The target is the sulfurtransferase complex subunit TusB from Buchnera aphidicola.

Target sequence: MLHTLMQSPFKTDMTSLLHFLKPADDFLALQDGVLVSFKKNFFLKLLLTSNANLYVLDADLKARGLINKASDSFLKITYKDFISLTKINKIQMNW

Starting minibinder sequence: SNSYGLTKQDLKDGFVERAVGAYEAGMFDSLDEVEEAVKKLFEEVKKLFESIEDLQELAETLTPELLQEILEEIKAEIERRKNQ

Structure prediction before any mutation:
């Protein structure tokens, strides 16, 4: 399953997101959702424990000046990679 | 102690760093909007941690006093960055 986060954690039901996220799911942060990728984000430890694959859209980090704040635990991906994730995941949940 | 390795200071630092980062990135129109968003998220995080057995003791540290400390640090850090 592909989970996409397009809103900041301040505007998102993070509790539900963390409960639905399962091992081997793909999780992609994009738009304002890239805030979840911060190095000092306590949600990071909870996300890592889920054993989901963690991705962040590189272009959205760059557009917000946040490249240097993102944790190395998130793989920075291109828009082309994002399209590929949507093709391999039959089910998508938007947060 | 908990299996996630999370401390009260980690929570405080995480709220401050993310709120200041979001404000500087233009995600909020005002400091009042930031503070309201932080208050809402703080209560949601408290409820989440209360629902996770291993984090219940940490949830007890999420007091109104800690929230006030977080809000004061957010304001102070934003003001400090304006003066640099």
């Amino acid at each position: 399953m592909l989970h996409t986060l397009m809103q900041s954690p301040f505007k998102t039901d993070m509790t539900s997101l963390l409960h639905f996220l399962k091992p081997a799911d793909d999780f992609l942060a994009l738009q304002d959702g890239v805030l979840v990728s911060f190095k000092k984000n306590f949600f990071l430890k909870l996300l890592l424990t889920s054993n989901a694959n963690l991705y962040v859209l590189d272009a959205d980090l760059k557009a917000r000046g946040l490249i240097n704040k993102a944790s190395d635990s998130f793989l920075k991906i291109t828009y082309k990679d994002f399209i590929s994730l949507t093709k391999i995941n039959k089910i998508q949940m938007n947060w | 102690s908990n299996s996630y390795g999370l401390t009260k200071q980690d929570l405080k630092d995480g709220f401050v760093e993310r709120a200041v980062g979001a404000y500087e990135a233009g995600m909020f129109d005002s400091l009042d909007e930031v503070e309201e968003a932080v208050k809402k998220l703080f209560e949601e995080v408290k409820k989440l941690f209360e629902s996770i057995e291993d984090l219940q003791e940490l949830a007890e540290t999420l007091t109104p006093e800690l929230l006030q400390e977080i809000l004061e640090e957010i304001k102070a850090e934003i003001e400090r960055r304006k003066n640099q």

All structures and outcomes described here are computed, with the effect of each edit inferred from a predicted complex rather than measured.

The first variant carries K8E and G21A and is predicted to stabilize the complex. In the binder's first helix, Gly21 only grazes the target's Phe38, whereas Ala21 rests against Phe38 and Lys69. The binder also gains contacts with the target's Phe10 and Lys11. Position 8 has no steady partner with either side chain. Alanine plausibly fills a small gap and steadies the helix, although the edits are not tested separately. Both are kept, and this design becomes the reference, the best so far.

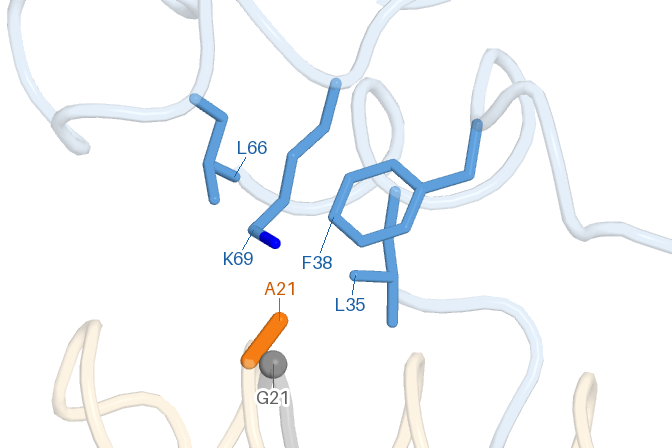
G21A beside the target's Leu35, Phe38, Leu66 and Lys69, with the old side chain gray, the new one orange and target residues blue. Only one of the repeated predictions is pictured each time, with dashes for its possible hydrogen bonds; only those that persist from model to model count as bonds in the text.

With F15L and V38L, the design is expected to be a much weaker binder. Leu15, in the first helix, still meets the target's Phe42 as the phenylalanine did. In the second helix, however, Leu38 hardly reaches the target's Phe10, against which valine sat, and the binder's Ala37 loses that ring too. The fit around Phe10 may depend on shape as much as on hydrophobicity.

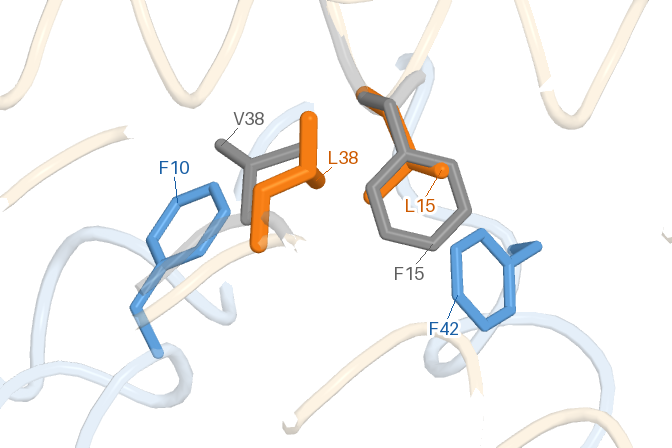
F15L and V38L with the target's Phe10 and Phe42.

Y4F with V45I comes out behind in the prediction. Phe4, in the binder's opening loop, retains tyrosine's contacts with the target's Leu46 and Thr49, while Ile45, in the second helix, retains valine's with Phe42 and Phe43. These contacts do not explain the result, but others are lost, including a hydrogen bond from the binder's Glu44 to the backbone of the target's Thr15.

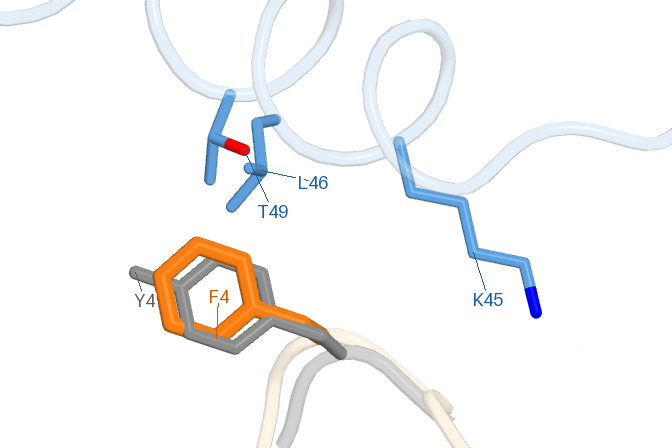
Y4F with the target's Lys45, Leu46 and Thr49.

Combining A19V and A21Y is predicted to destabilize the complex severely, and the binder can no longer be placed reliably. In the reference, these first-helix alanines lie against the target, Ala19 at Phe10 and Ala21 at Phe38 and Lys69. A branched valine or a large phenolic ring may not fit where a methyl group did.

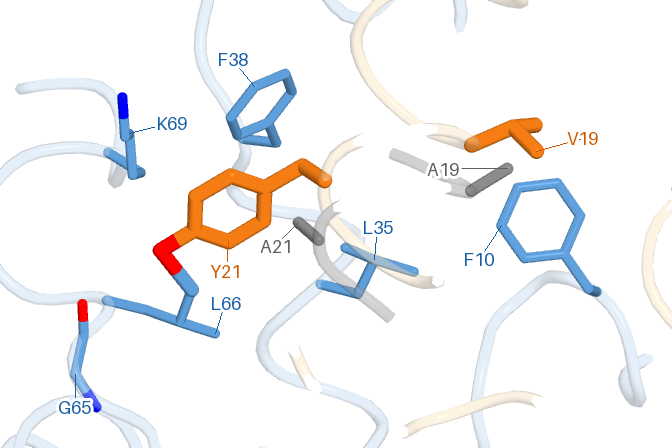
A21Y and A19V near the target's Phe10, Leu35, Phe38 and Lys69.

L11Y and E17Q, both in the first helix, are expected to hurt greatly and yield no dependable binding arrangement. The binder's Leu11 originally touches the target's Phe42, and its Glu17 lies along Phe38 and Lys40 while forming a salt bridge with Lys69. Glutamine cannot supply that charge, and tyrosine may crowd Phe42, but their effects cannot be separated.

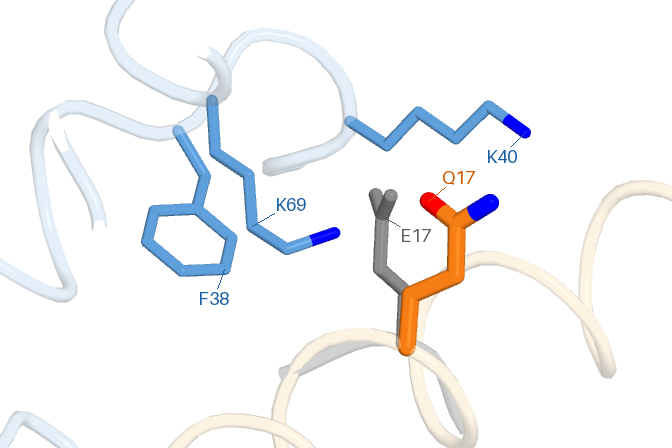
E17Q with the target's Phe38, Lys40 and Lys69, the variant superimposed on the earlier design's pose.

A variant bearing A19L and E44Q falls far behind in the prediction, with its position on the target uncertain. Leucine adds bulk where the binder's Ala19 meets the target's Phe10. In the second helix, Glu44 hydrogen-bonds to the target's Thr15 and to the backbone at Met14 and Thr15. Glutamine would relieve repulsion from the target's nearby Asp13, but a neutral amide may accept those bonds less well than a carboxylate.

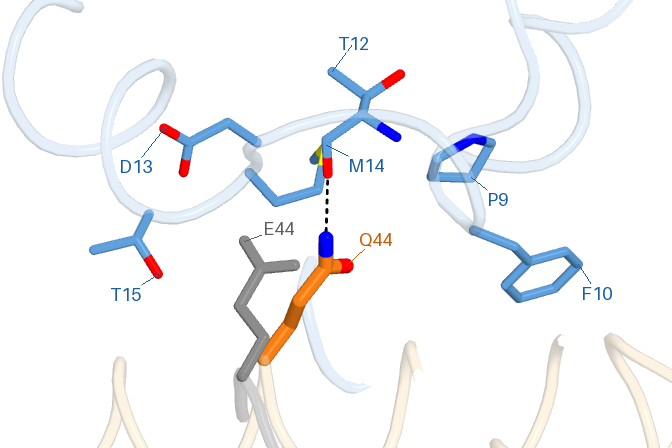
E44Q near the target's Asp13, Met14 and Thr15.

The pairing of F15W and E44Y is predicted to be very harmful, and no convincing complex emerges. Tryptophan enlarges the binder's ring beside the target's Phe42, while tyrosine removes the carboxylate bonded to the target's Met14 and Thr15. Two different replacements for Glu44 now accompany large losses, which suggests that those bonds matter, although each comes with another edit.

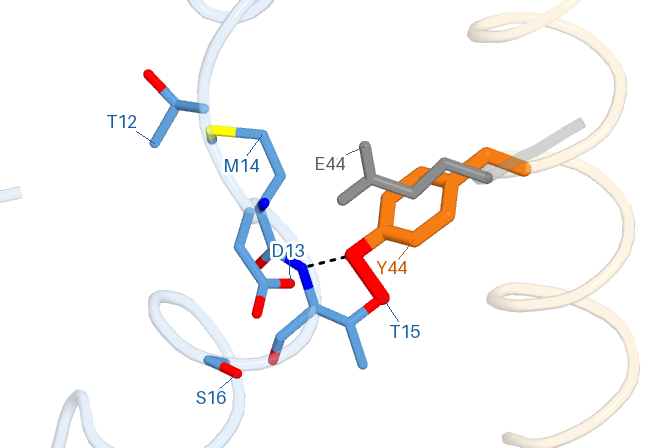
E44Y alongside the target's Thr12, Asp13, Met14, Thr15 and Ser16.

L48V together with A76E is expected to give a far weaker binder, whose placement is unresolved. Leu48, in the second helix, leans on the target's Thr15, and the shorter valine may fail to reach it. Ala76, in the fourth helix, has no persistent target contact, so any effect of glutamate there is probably indirect.

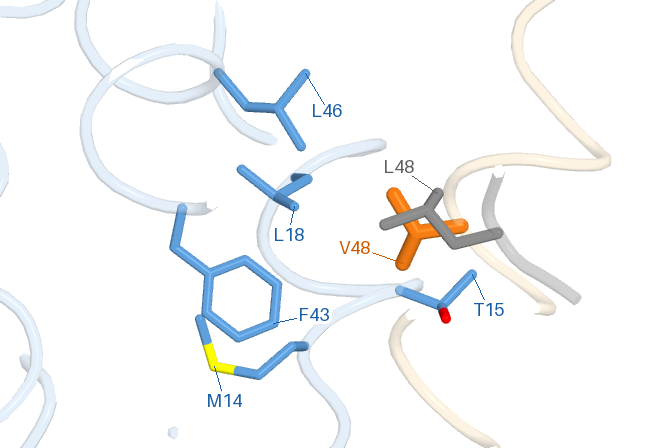
L48V near the target's Met14, Thr15, Leu18 and Phe43.

A25W and M27N are predicted to destabilize the complex greatly, leaving its geometry in doubt. In the reference, Ala25 of the first helix just brushes the target's Arg64. Met27, in the following loop, lies against the target's Asp32 and makes a backbone hydrogen bond with Lys11. Tryptophan may need too much room, while asparagine gives up methionine's long nonpolar surface.

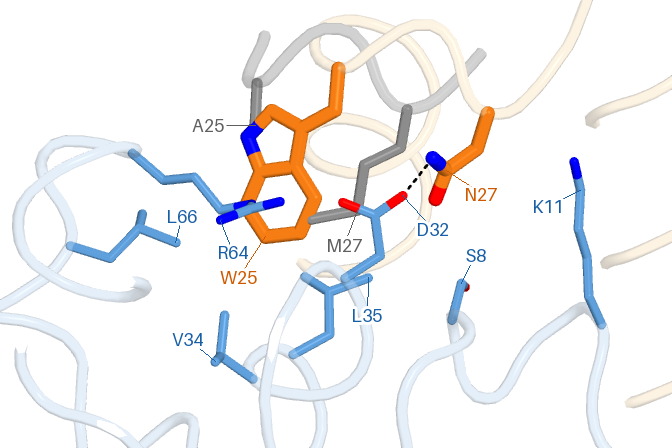
M27N and A25W among the target's Lys11, Asp32, Leu35 and Arg64.

With R18M and K39E, the design comes out far ahead in the prediction. Arg18, in the first helix, lies among the target's Phe10, Leu35, Phe38, Phe42 and Phe43 and hydrogen-bonds to Asn41. Met18 gives up that bond, along with Phe38 and Phe43, but still touches Phe10, Leu35, Asn41 and Phe42. Methionine probably suits this largely nonpolar site because it avoids the cost of burying a charge. Position 39, in the second helix, has no steady partner before or after, though its charge reversal could contribute. Both edits are carried into the new reference.

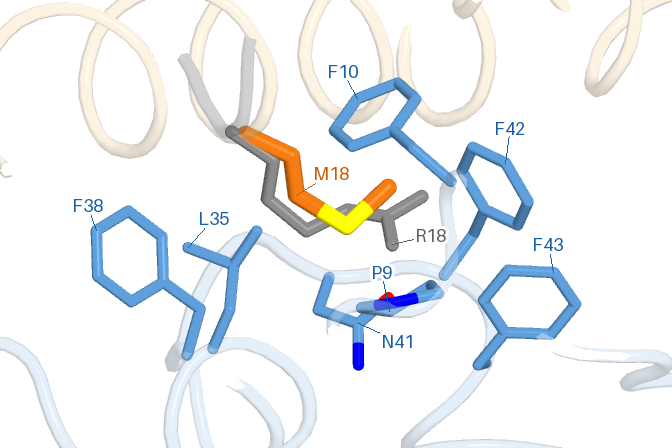
R18M surrounded by the target's Phe10, Leu35, Phe38, Asn41, Phe42 and Phe43.

Introducing M18Y and M27N is expected to hurt substantially. Compared with methionine, the binder's Tyr18 also reaches the target's Pro9 and Phe43, and it restores a hydrogen bond to Asn41. Asn27 hydrogen-bonds to the target's Asp32, replacing methionine's packing against Asp32 and Leu35. New hydrogen bonds thus do not guarantee a better prediction, perhaps because polar groups must shed water to form them.

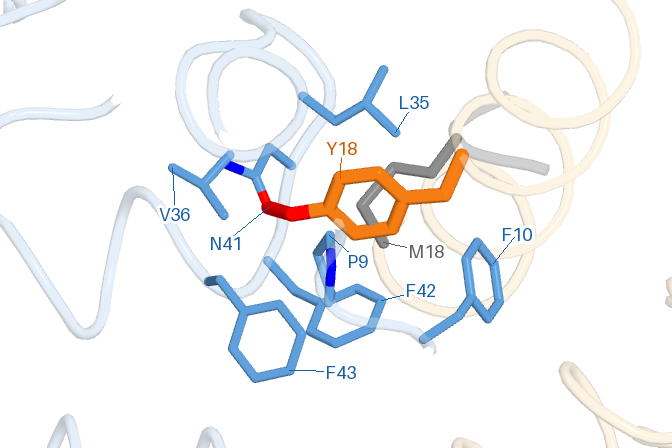
M18Y with the target's Pro9, Phe10, Leu35, Asn41, Phe42 and Phe43.

F15S combined with L41H is predicted to be harmful. The binder's Ser15 only skims the target's Phe10 and Phe42, where phenylalanine sat against Phe42. His41, in the second helix, keeps leucine's contacts with the target's Pro9, Phe10 and Phe43 and adds a hydrogen bond to the Pro9 backbone. The binder's Ala22 and Ala37 lose Phe10, however, so the added bond may not repay the lost nonpolar packing.

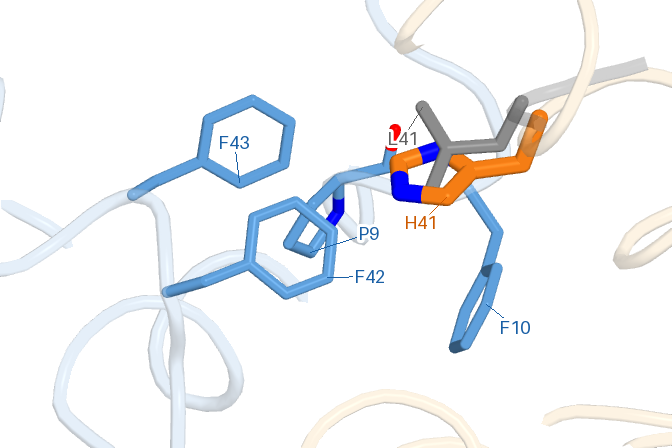
L41H beside the target's Pro9, Phe10, Phe42 and Phe43.

The variant with G14K and A22M lands far behind in the prediction and has no trustworthy orientation. In the reference's first helix, Gly14 lightly touches the target's Lys40 and Phe42, and Ala22 contacts Phe10. Both replacements add long side chains where space may be scarce, and lysine could also bring a like charge near the target's Lys40.

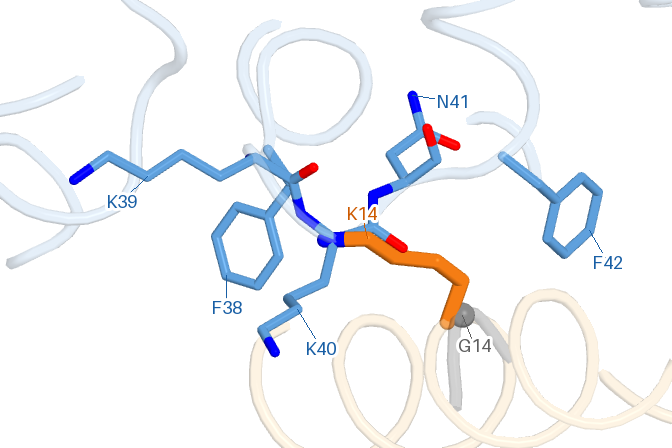
G14K near the target's Phe38, Lys40, Asn41 and Phe42, the variant overlaid on the earlier design's pose.

L11R with F28M is expected to make a much weaker binder. Arg11 still meets the target's Phe42, and Met28, in the loop after the first helix, still meets Phe10. The binder's Asp10, Asp13 and Glu17 gain salt bridges to the target's Lys40, but its Tyr4 loses Leu46 and its Leu6 loses Phe42 and Lys45. The new ion pairs seem a poor exchange for the opening loop's packing.

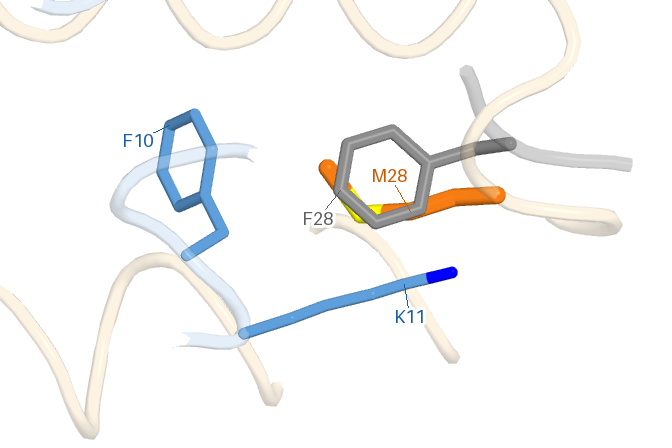
F28M with the target's Phe10 and Lys11.

Together, A22D and V38S are predicted to be strongly destabilizing. The binder's Asp22 hydrogen-bonds to the target's Ser8 instead of touching Phe10 as alanine did. Ser38 retains only a faint contact with Phe10, and the binder's Ala37 loses its own. As with V38L, replacing the valine accompanies a looser fit around this ring, here with more polar side chains as well.

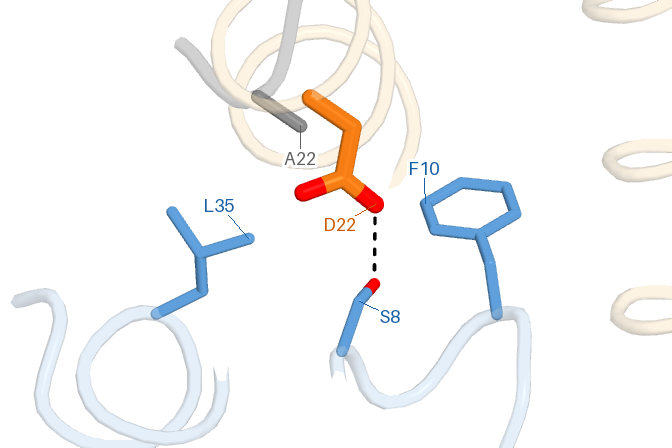
A22D near the target's Ser8, Phe10 and Leu35.

Y4G and A19L put the design well behind in the prediction, by a large margin. Glycine loses the contacts that the binder's Tyr4 makes with the target's Lys45, Leu46 and Thr49. Leu19 engages the target's Phe10 more fully than alanine, yet the binder's Met18 and Val38 lose that ring. Leucine may displace its neighbors, consistent with the earlier enlargements at position 19, although removing the tyrosine could itself be costly.

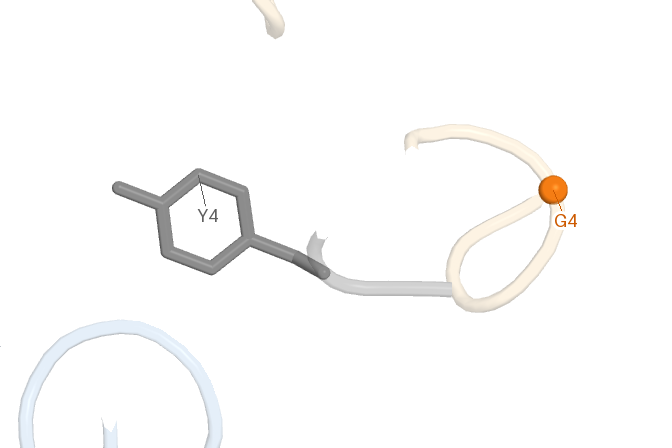
Y4G, with the old binder superimposed on the new pose and no target residue near enough to be drawn.

E17I with A21L is predicted to be harmless, with no clear gain either. Ile17 makes only glancing contact with the target's Lys39 and Lys40, where glutamate lay against Lys40. Leu21 keeps alanine's contact with the target's Phe38 and extends to Lys69. These changes may offset each other, and they suggest that Glu17 is dispensable here and that position 21 has some spare room. Neither edit is retained.

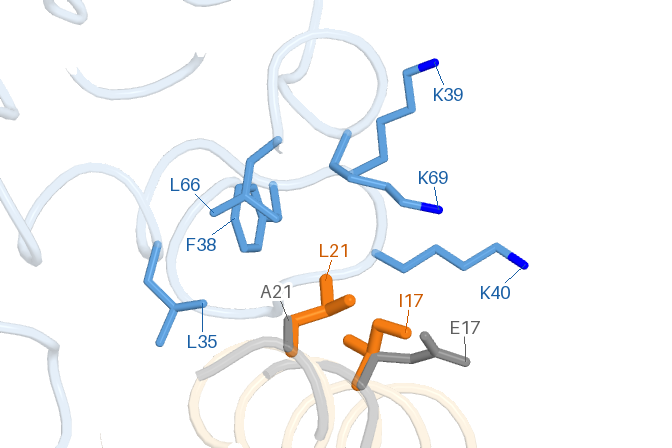
A21L and E17I near the target's Phe38, Lys39, Lys40 and Lys69.

The best design overall carries K8E, G21A, R18M and K39E. It comes out far ahead of the starting design in the prediction, and its interface is modelled with confidence.

Final sequence: SNSYGLTEQDLKDGFVEMAVAAYEAGMFDSLDEVEEAVEKLFEEVKKLFESIEDLQELAETLTPELLQEILEEIKAEIERRKNQ

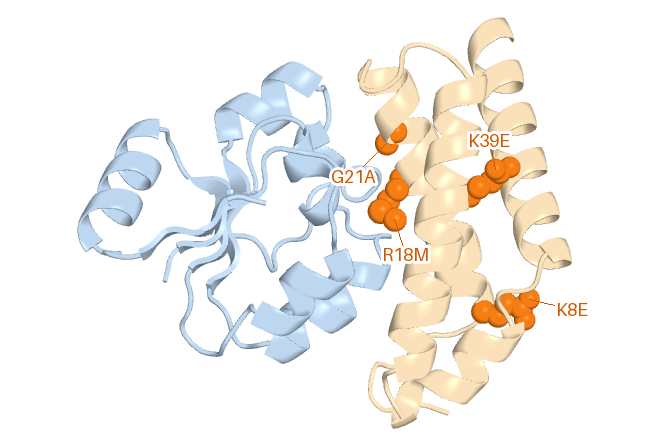
The whole final complex, with the target pale blue, the binder pale orange and side chains that differ from the start as orange spheres.

For TusB, the predictions favor a closely fitted nonpolar surface around the target's Phe10, Phe42 and Phe43. Because the edits come in pairs, preferences at single positions remain inferences. Binder position 18 appears best served by a flexible, uncharged methionine reaching the target's Phe10, Leu35 and Phe42. Around Phe10, the favored binder residues are small alanines at 19, 22 and 37, together with Phe28, Val38 and Leu41. The binder's Leu6, Leu11, Phe15 and Val45 cover the target's Phe42, with Leu41 and Val45 also meeting Phe43.

At the edges, the favored binder keeps Tyr4 against the target's Leu46 and Thr49, Met27 against Asp32 and Leu35, and both Glu44 and Leu48 near Thr15. Position 21 accepts alanine or leucine beside the target's Phe38. The predictions argue against adding bulk at binder positions 14, 19, 22 and 25, introducing tyrosine at 11, 18 or 21, and trading nonpolar packing for extra hydrogen bonds or salt bridges.